# Nanobody swaps at a helix and loop site of an inner membrane protein

A leucine in an acidic loop lay at the centre of the site studied on this target, an inner membrane protein from Alphaproteobacteria.

Target sequence: MSASTKQDYKMSFSTGGLFHNESLEVARLHLDGEPWEDTILRAMEEGATSLPKSASNRRSLREISNRLLTLTSEERAFLLDEADRSEQQALLWIATCRAYRFIREFAVEVVRDRYLGYQLELPLESFDILLDAKAEWDDGLANLNQSTRLKLRQIMFRIMREAGIVSEDHRIQTAVISTRVRHMIEANNPGELAIFPSVPVEGA

Starting nanobody: QLQLVESGGGLVQAGGSLRLSCTASGSVNTMGWFRQGPGKEREFVAVIQWDRGNAYYVDSVKGRFTISRDNAKNTLYLQMNSLKSEDTAVYYCAAKGTRRQSATYWGKGTRVTVSS

Modelled complex:
């Protein structure tokens, strides 16, 4: 584990979207404790999963694995065995926000803040404004070129649409989080549900 | 509940060979071997995809250990050759089941001691 709370922003979410069905397939292959690289290699084999060709490449599988590894064994088992489609979507949004500090901060500092202020429209420029603000304190963000920046913005909004955080026309949505997902997450991570704009959290 | 029963552990001289077995009580999707040496955390050894037979190993055992399965007997094997004192550990079988058994299940372990 990084011994530092000063980790750079990891911005490797520049491909795909939420990867809903693909993440379920990869999670089914993974044996708890095995290196995720071995899971990726098994998933890349022809006929090993039901993954579409575009999601069976090493880059996509590494992205999926980066998100899935943020879930506990209990959370992954729930994702596969008990969760309905909406609960799966919620857990994958949680995993994405755990994996990417920038996405988590955007969800809380921009999306939630706008929702609580009744500003339901989420313009694309809101990504750029937050990125510029964080780049003042992070060289990695400051050094992103324009094409990468546009790609990251495109993909982050796609993720949020697929997770039900925003509508197809980019309006912030009221999320409905099941009682059992709420209980599971709050037990170990109080306040984490702030990544869902409509979910009450202590101190909000 | 998926149950896993290991066998085949024992005392062996360095350079020797040993074969571990693990029988599963139901349908499995993925099985593997882990080990826990004295004073160490449990560590990954090898994994096999049940239906396709693809196998993957930790670097320290590549070329010396072979994981395999027998579908008819629902049994996982670990053939351990060229054993070293560092291989001394309790070896655990692990598996994921197919339906509603997506948690990882563990056997009780079988002890392997490699004497120098």
């Amino acid at each position: 584990m990084s011994a530092s709370t000063k980790q750079d922003y990891k911005m490797s979410f520049s491909t795909g979207g939420l990867f809903h069905n693909e993440s379920l397939e990869v999670a089914r292959l993974h044996l708890d404790g095995e290196p995720w690289e071995d899971t990726i290699l098994r998933a890349m084999e022809e006929g090993a999963t039901s993954l579409p060709k575009s999601a069976s490449n090493r880059r996509s599988l590494r992205e999926i694995s980066n998100r899935l590894l943020t879930l506990t064994s209990e959370e992954r088992a729930f994702l596969l065995d008990e969760a309905d489609r909406s609960e799966q979507q919620a857990l994958l949004w949680i995993a994405t926000c755990r994996a990417y500090r920038f996405i988590r901060e955007f969800a809380v500092e921009v999306v939630r803040d706008r929702y609580l202020g009744y500003q339901l429209e989420l313009p694309l420029e809101s990504f750029d404004i937050l990125l510029d603000a964080k780049a003042e304190w992070d060289d990695g963000l400051a050094n992103l070129n324009q094409s990468t920046r546009l790609k990251l913005r495109q993909i982050m909004f796609r993720i949020m649409r697929e997770a039900g955080i925003v509508s197809e026309d980019h309006r912030i949505q009221t999320a409905v989080i099941s009682t059992r997902v709420r209980h599971m997450i709050e037990a170990n991570n109080p306040g984490e549900l702030a990544i869902f704009p409509s979910v009450p959290v202590e101190g909000a | 509940q998926l149950q896993l029963v290991e066998s085949g552990g024992g005392l062996v001289q360095a350079g020797g060979s040993l074969r571990l077995s693990c029988t599963a009580s139901g349908s499995v999707n993925t099985m593997g071997w882990f080990r826990q040496g004295p004073g160490k955390e449990r560590e990954f050894v090898a994994v096999i995809q049940w239906d396709r037979g693809n196998a993957y190993y930790v670097d320290s055992v590549k070329g010396r250990f072979t994981i395999s399965r027998d579908n008819a007997k629902n049994t996982l094997y670990l053939q351990m050759n060229s054993l070293k004192s560092e291989d001394t550990a309790v070896y655990y079988c692990a598996a994921k089941g197919t339906r509603r058994q997506s948690a990882t299940y563990w056997g009780k372990g079988t002890r392997v001691t490699v004497s120098s």

All structures and effects came from computational prediction, and nothing was measured in the laboratory. Each mutant was built from and compared with the template, the best design up to that point. Numbering is sequential along each chain, not by an antibody scheme, and residues belong to the nanobody unless assigned to the target.

## The helices flanking target Leu31

The first mutant combined p.Gly32Arg and p.Ser102Thr. Gly32 had grazed target Leu31, while Ser102 lay against target Leu80 and hydrogen-bonded to target Asp81. The mutant was predicted to bind far worse and could not be placed reliably. Arginine may have lacked room at the glycine site, but neither swap was tested alone.

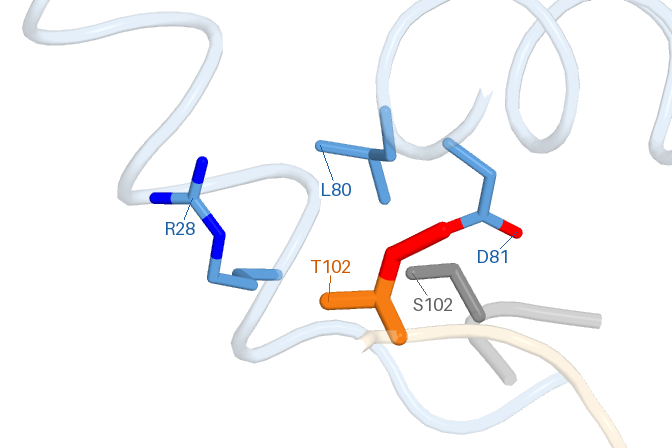
The p.Ser102Thr swap, with the old side chain gray, the new one orange and target Arg28, Leu80 and Asp81 blue. In every panel, a dashed line is a polar contact in that particular model; a bond that most other predictions lack is treated as absent in the text.

Next, p.Ser102Tyr replaced the same serine, and p.Gln49Met replaced a glutamine that just reached target Arg42. The predicted effect was positive, and this mutant became the template. Tyr102 kept the backbone bond to target Asp81 and covered target Arg28 as well as Leu80, while Met49 rested against target Arg42 and Ala48. Broader packing at either position could explain the gain.

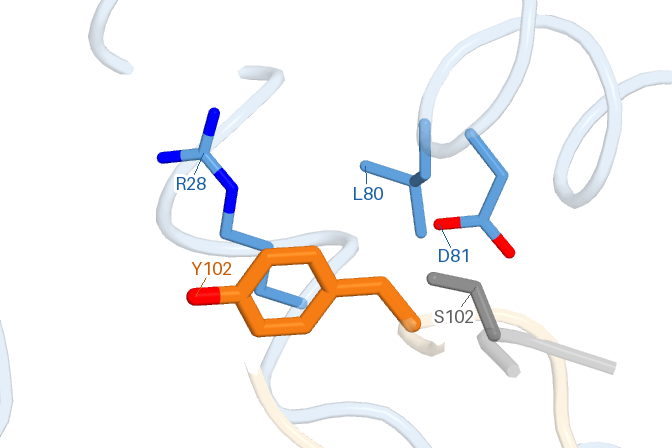
The p.Ser102Tyr swap beside target Arg28, Leu80 and Asp81.

The swaps p.Tyr56Arg and p.Arg100Gly followed. Tyr56 had touched target Leu41 and Arg42 and hydrogen-bonded to target Glu45; Arg100 only brushed target Asp81. The pair came out ahead in the prediction and was carried forward. Arg56 kept the packing and formed a salt bridge with target Asp38, and the Gly100 backbone bonded to target Asp81. The charge pair may have helped, as may glycine's backbone freedom.

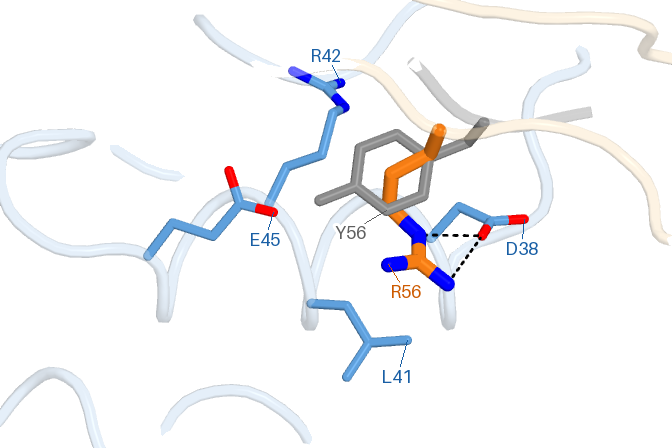
The p.Tyr56Arg swap facing target Asp38, Leu41, Arg42 and Glu45.

Another mutant joined p.Asn54Arg to the reversions p.Gly100Arg and p.Tyr102Ser. Asn54 had hydrogen-bonded to target Glu45, Gly100 and Tyr102 to target Asp81, and the tyrosine also lay on target Arg28. The combination was expected to reduce affinity. Arg54 gained a salt bridge to target Glu45, apparently too little to offset the lost ring packing and the lost backbone bonds at positions 100 and 101.

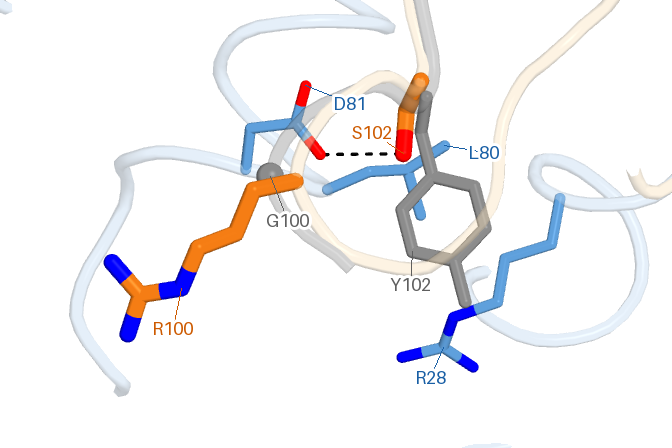
The p.Tyr102Ser and p.Gly100Arg swaps near target Arg28, Leu80 and Asp81.

## The acidic loop and its neighbours

The swaps p.Lys96Arg, p.Tyr102Trp and p.Thr104Asp came together. Lys96 had bonded to the backbone of target Ala27 and His30, Tyr102 covered target Arg28, Leu80 and Asp81, and Thr104 bonded to target Asp32. The predicted effect was strongly negative. Trp102 kept most of the ring's contacts, but Arg96 lost its packing against target His30 and Leu31, and Asp104 sat close to target Asp32. A poorer loop fit and repulsion between the acids were plausible causes.

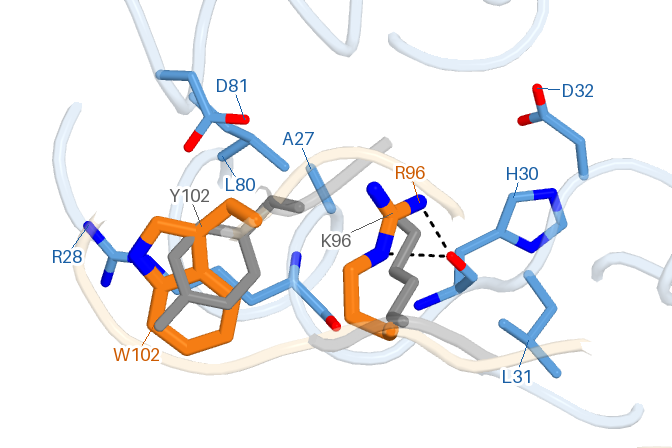
The p.Lys96Arg and p.Tyr102Trp swaps among target Ala27, Arg28, His30, Leu31 and Leu80.

With p.Met49Arg and p.Thr104Leu, the methionine on target Arg42 and Ala48 and the threonine on target Asp32 were replaced. This mutant came out far behind in the prediction. Arg49 touched target Leu29 instead of Arg42, and Leu104 met target Leu31 and Asp32 without hydrogen bonds. Both mutants at position 104 were consistent with a preference for a small, neutral, polar residue.

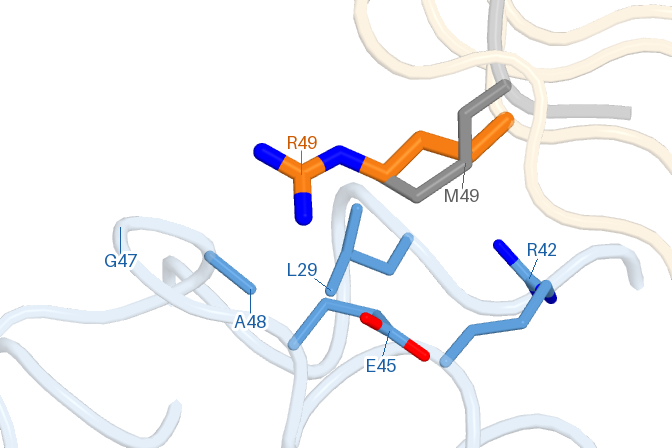
The p.Met49Arg swap near target Leu29, Arg42 and Ala48.

The next mutant carried p.Asn29Leu, p.Arg56Tyr and p.Gln101Asn. Asn29 had bonded to the backbone of target Arg28, Arg56 paired with target Asp38, and the Gln101 backbone bonded to target Asp81. It was predicted to bind worse. Leu29 merely leaned on target Arg28, Tyr56 bonded to target Glu45, and Asn101 scarcely reached target Asp81. The net loss of polar contacts was a likely cause.

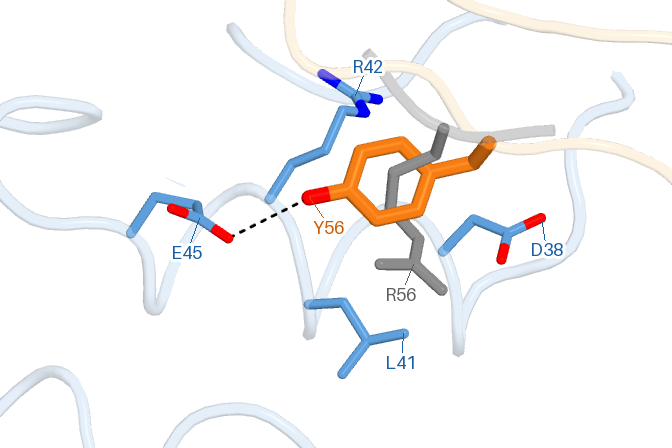
The p.Arg56Tyr swap beside target Asp38, Leu41, Arg42 and Glu45.

## The patch at target Arg28 and Leu80

In p.Arg56Ser with p.Tyr102Val, smaller residues replaced the arginine on target Asp38 and the tyrosine spanning target Arg28 and Leu80. The pair was expected to hurt severely. Ser56 hardly reached the target, and Val102 held target Leu80 and Asp81 but not Arg28, suggesting that one or both side chains were too short.

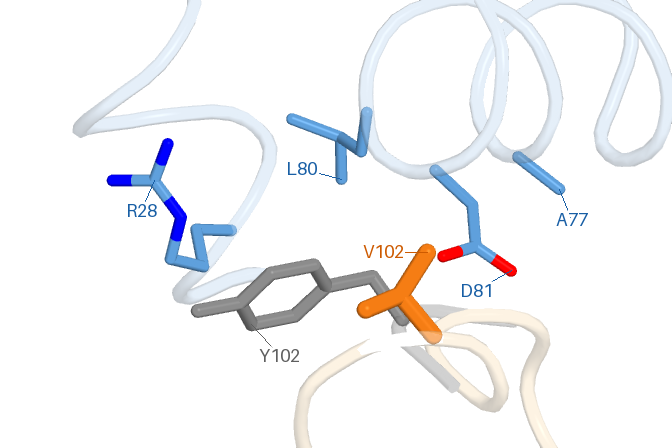
The p.Tyr102Val swap with target Arg28, Ala77, Leu80 and Asp81.

The same tyrosine was changed by p.Tyr102Ile, alongside p.Met31Leu at a residue that skimmed target Leu31. Predicted binding was far worse. Both new residues kept the old contacts, and only Asn29's bond to target Arg28 disappeared, so the contacts did not explain a drop this large.

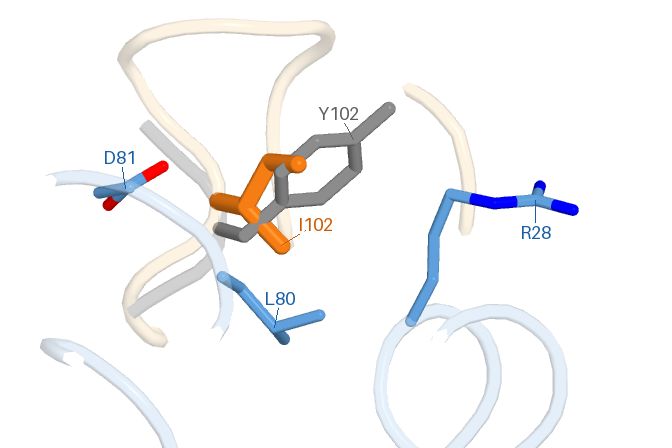
The p.Tyr102Ile swap against target Arg28, Leu80 and Asp81.

## The loop backbone and the rim at target Glu46

One mutant combined p.Arg52Gln, p.Arg56Tyr and p.Lys96Asp. Arg52 had bonded to the backbone of target Glu46, Arg56 paired with target Asp38, and Lys96 held the backbone of target Ala27 and His30. It fell far behind in the prediction, with no dependable binding geometry. Aspartate cannot donate hydrogen bonds as lysine does, and shedding so much positive charge probably suited this acidic site poorly.

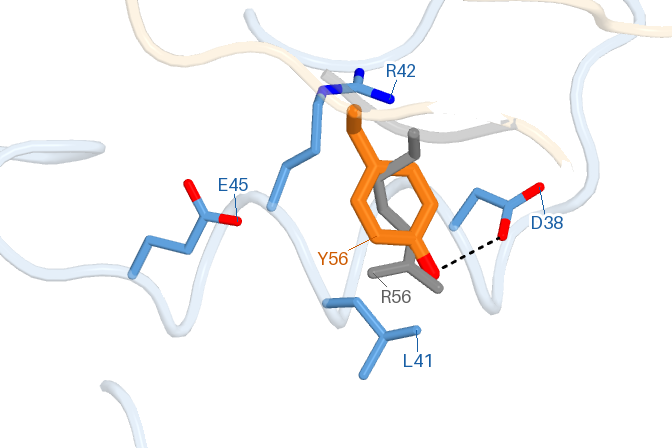
The p.Arg56Tyr swap with target Asp38, Leu41, Arg42 and Glu45.

The swaps p.Ala95Thr and p.Lys96His altered an alanine at the fringe of target Leu31 and the same backbone-binding lysine. They were expected to reduce affinity sharply. His96 still bonded to target His30 but not Ala27, and Phe34 and Val47 lost packing against the target loop. Histidine may have lacked lysine's reach, although Thr95 could also have contributed.

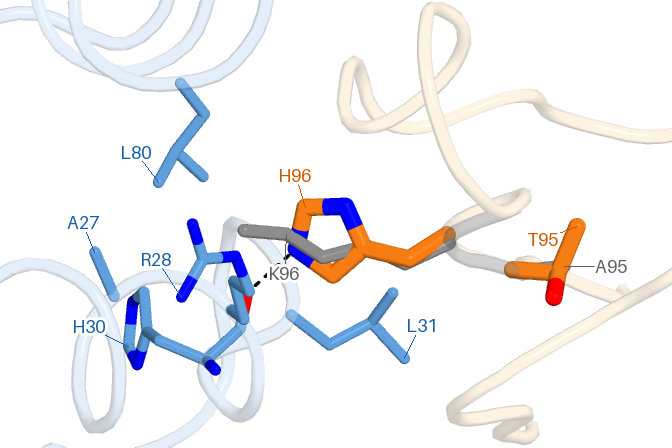
The p.Lys96His and p.Ala95Thr swaps near target Ala27, His30 and Leu31.

Next came p.Asn29Asp, p.Met49Glu and p.Arg52Phe, at residues that had contacted target Arg28, Arg42 and Glu46, respectively. The predicted effect was negative. Asp29 and Glu49 formed salt bridges with target Arg28 and Arg42, but Glu49 also lay near target Glu45, and Phe52 touched only target Gly47. Repulsion and the cost of stripping water from the acids may have outweighed the new pairs.

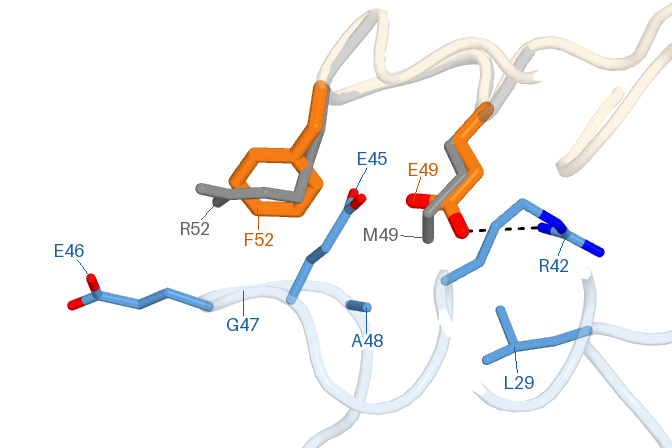
The p.Met49Glu and p.Arg52Phe swaps beside target Arg42, Glu45, Glu46 and Gly47.

With p.Arg52Gly and p.Ala95Met, the arginine on target Glu46 and Gly47 was removed and the alanine near target Leu31 enlarged. Predicted binding was essentially unchanged, and the template was retained. Gly52 made no stable contact and Met95 stayed marginal, suggesting that Arg52 was dispensable, though small shifts at Thr30 and Val47 may have compensated.

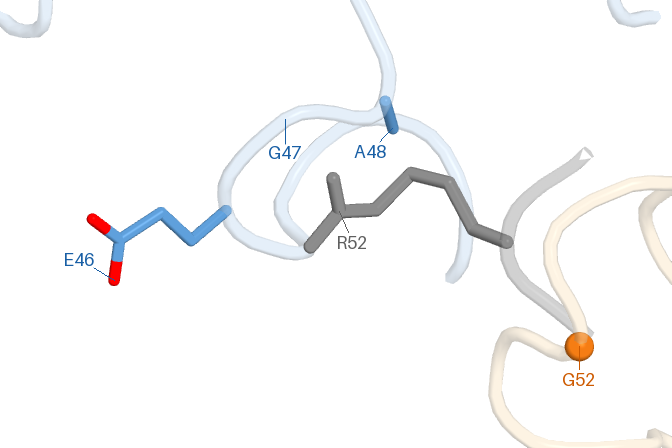
The p.Arg52Gly swap next to target Glu46, Gly47 and Ala48.

## Across the helices and the central loop

The swaps p.Arg56Ile, p.Gly100Arg and p.Thr104Ile replaced the polar contacts to target Asp38, Asp81 and Asp32, respectively. The mutant was predicted to bind far worse and yielded no trustworthy complex. Isoleucine cannot supply side-chain hydrogen bonds or a salt bridge, which may have mattered, but the individual effects were unresolved.

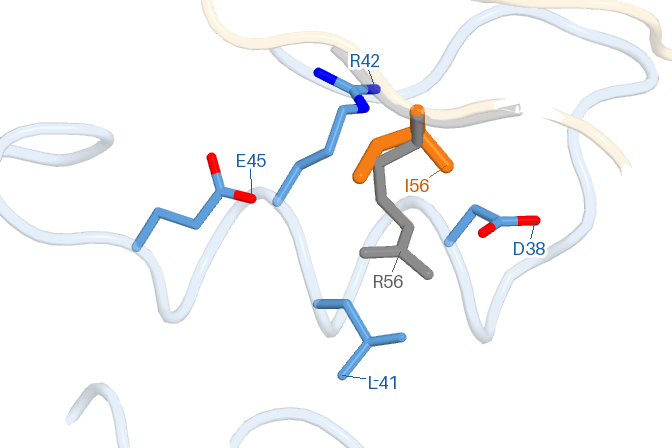
The p.Arg56Ile swap laid onto the template's pose, with target Asp38, Leu41, Arg42 and Glu45.

The pair p.Thr30Asp and p.Lys96Asp changed residues that had both lain against target Leu31, the lysine also bonding to the nearby backbone. The predicted effect was strongly negative, and the nanobody's placement was uncertain. Carboxylates were probably poor partners for a leucine and backbone carbonyls.

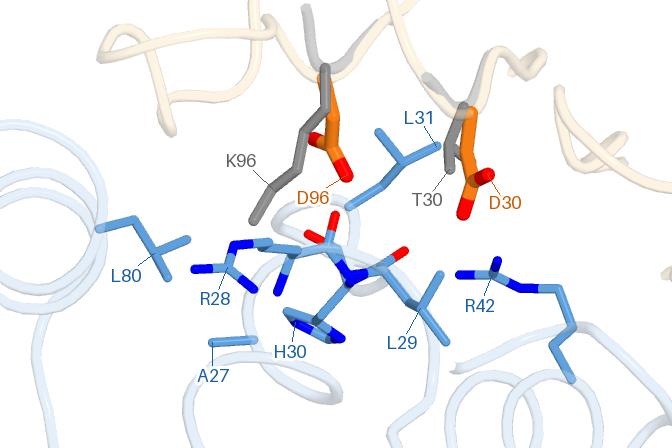
The p.Lys96Asp and p.Thr30Asp swaps laid onto the template's pose, near target Ala27, Leu29, His30 and Leu31.

The same p.Lys96Asp swap was then paired with p.Gly32Ser, at the glycine bordering target Leu31. This mutant also came out far behind in the prediction, without a credible pose. Every Asp96 mutant shared that result, which implicated the swap without isolating it.

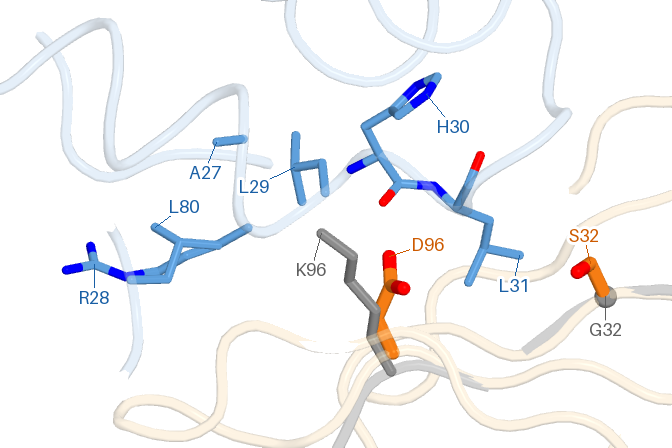
The p.Lys96Asp and p.Gly32Ser swaps laid onto the template's pose, near target Ala27, His30 and Leu31.

Another mutant combined p.Thr30Leu, p.Arg52Ser and p.Arg56Tyr. Thr30 had touched target Leu31, Arg52 bonded to the backbone of target Glu46, and Arg56 paired with target Asp38. The set was expected to enhance affinity and became the template. Leu30 lay against target Leu31, while Ser52, Asn54 and Tyr56 all hydrogen-bonded to target Glu46 and Met49 shifted onto it. Since p.Arg56Tyr had also appeared in losing mutants, the gain probably depended on its partners, through this polar network, the leucine pairing or both.

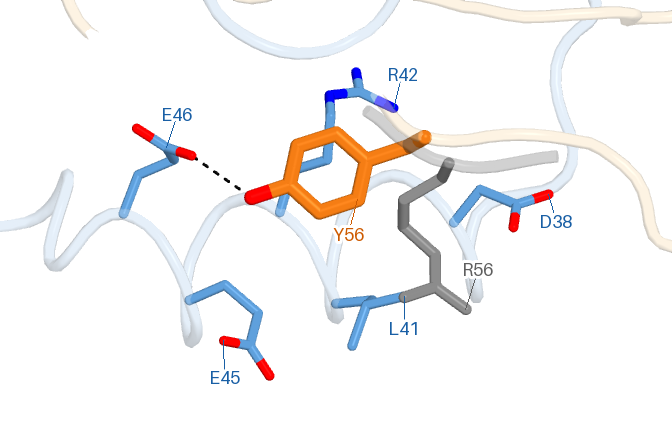
The p.Arg56Tyr swap among target Asp38, Arg42, Glu45 and Glu46.

## The interface as a whole

That mutant was the best overall and was predicted to bind far better than the start. It carried p.Thr30Leu, p.Gln49Met, p.Arg52Ser, p.Arg100Gly and p.Ser102Tyr, with position 56 back at tyrosine.

Final nanobody: QLQLVESGGGLVQAGGSLRLSCTASGSVNLMGWFRQGPGKEREFVAVIMWDSGNAYYVDSVKGRFTISRDNAKNTLYLQMNSLKSEDTAVYYCAAKGTRGQYATYWGKGTRVTVSS

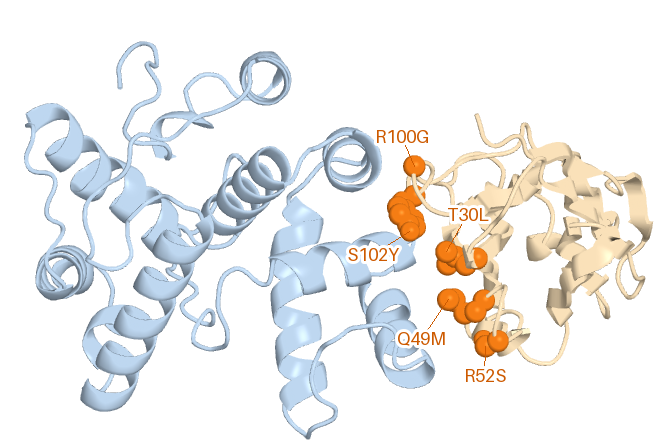
The whole final complex, with the target pale blue, the nanobody pale orange and side chains that differ from the start as orange spheres.

The predictions favored a nonpolar surround for target Leu31, supplied by Leu30, Phe34 and Val47, with Lys96 reaching the adjacent target backbone and a neutral hydroxyl at position 104 meeting target Asp32. They also favored tyrosine at position 102 across target Arg28 and Leu80, glycine at position 100, and backbone hydrogen bonds to target Asp81. Target Glu46 was best matched by neutral donors at positions 52, 54 and 56, backed by Met49, although arginine also served at position 56 in an earlier template.

Because swaps always came in groups, these preferences remained inferences. The predictions argued against replacing Lys96, enlarging Gly32, placing acids beside the acidic loop, using short or aliphatic residues at positions 56 and 102, and adding salt bridges at the expense of existing packing and hydrogen bonds.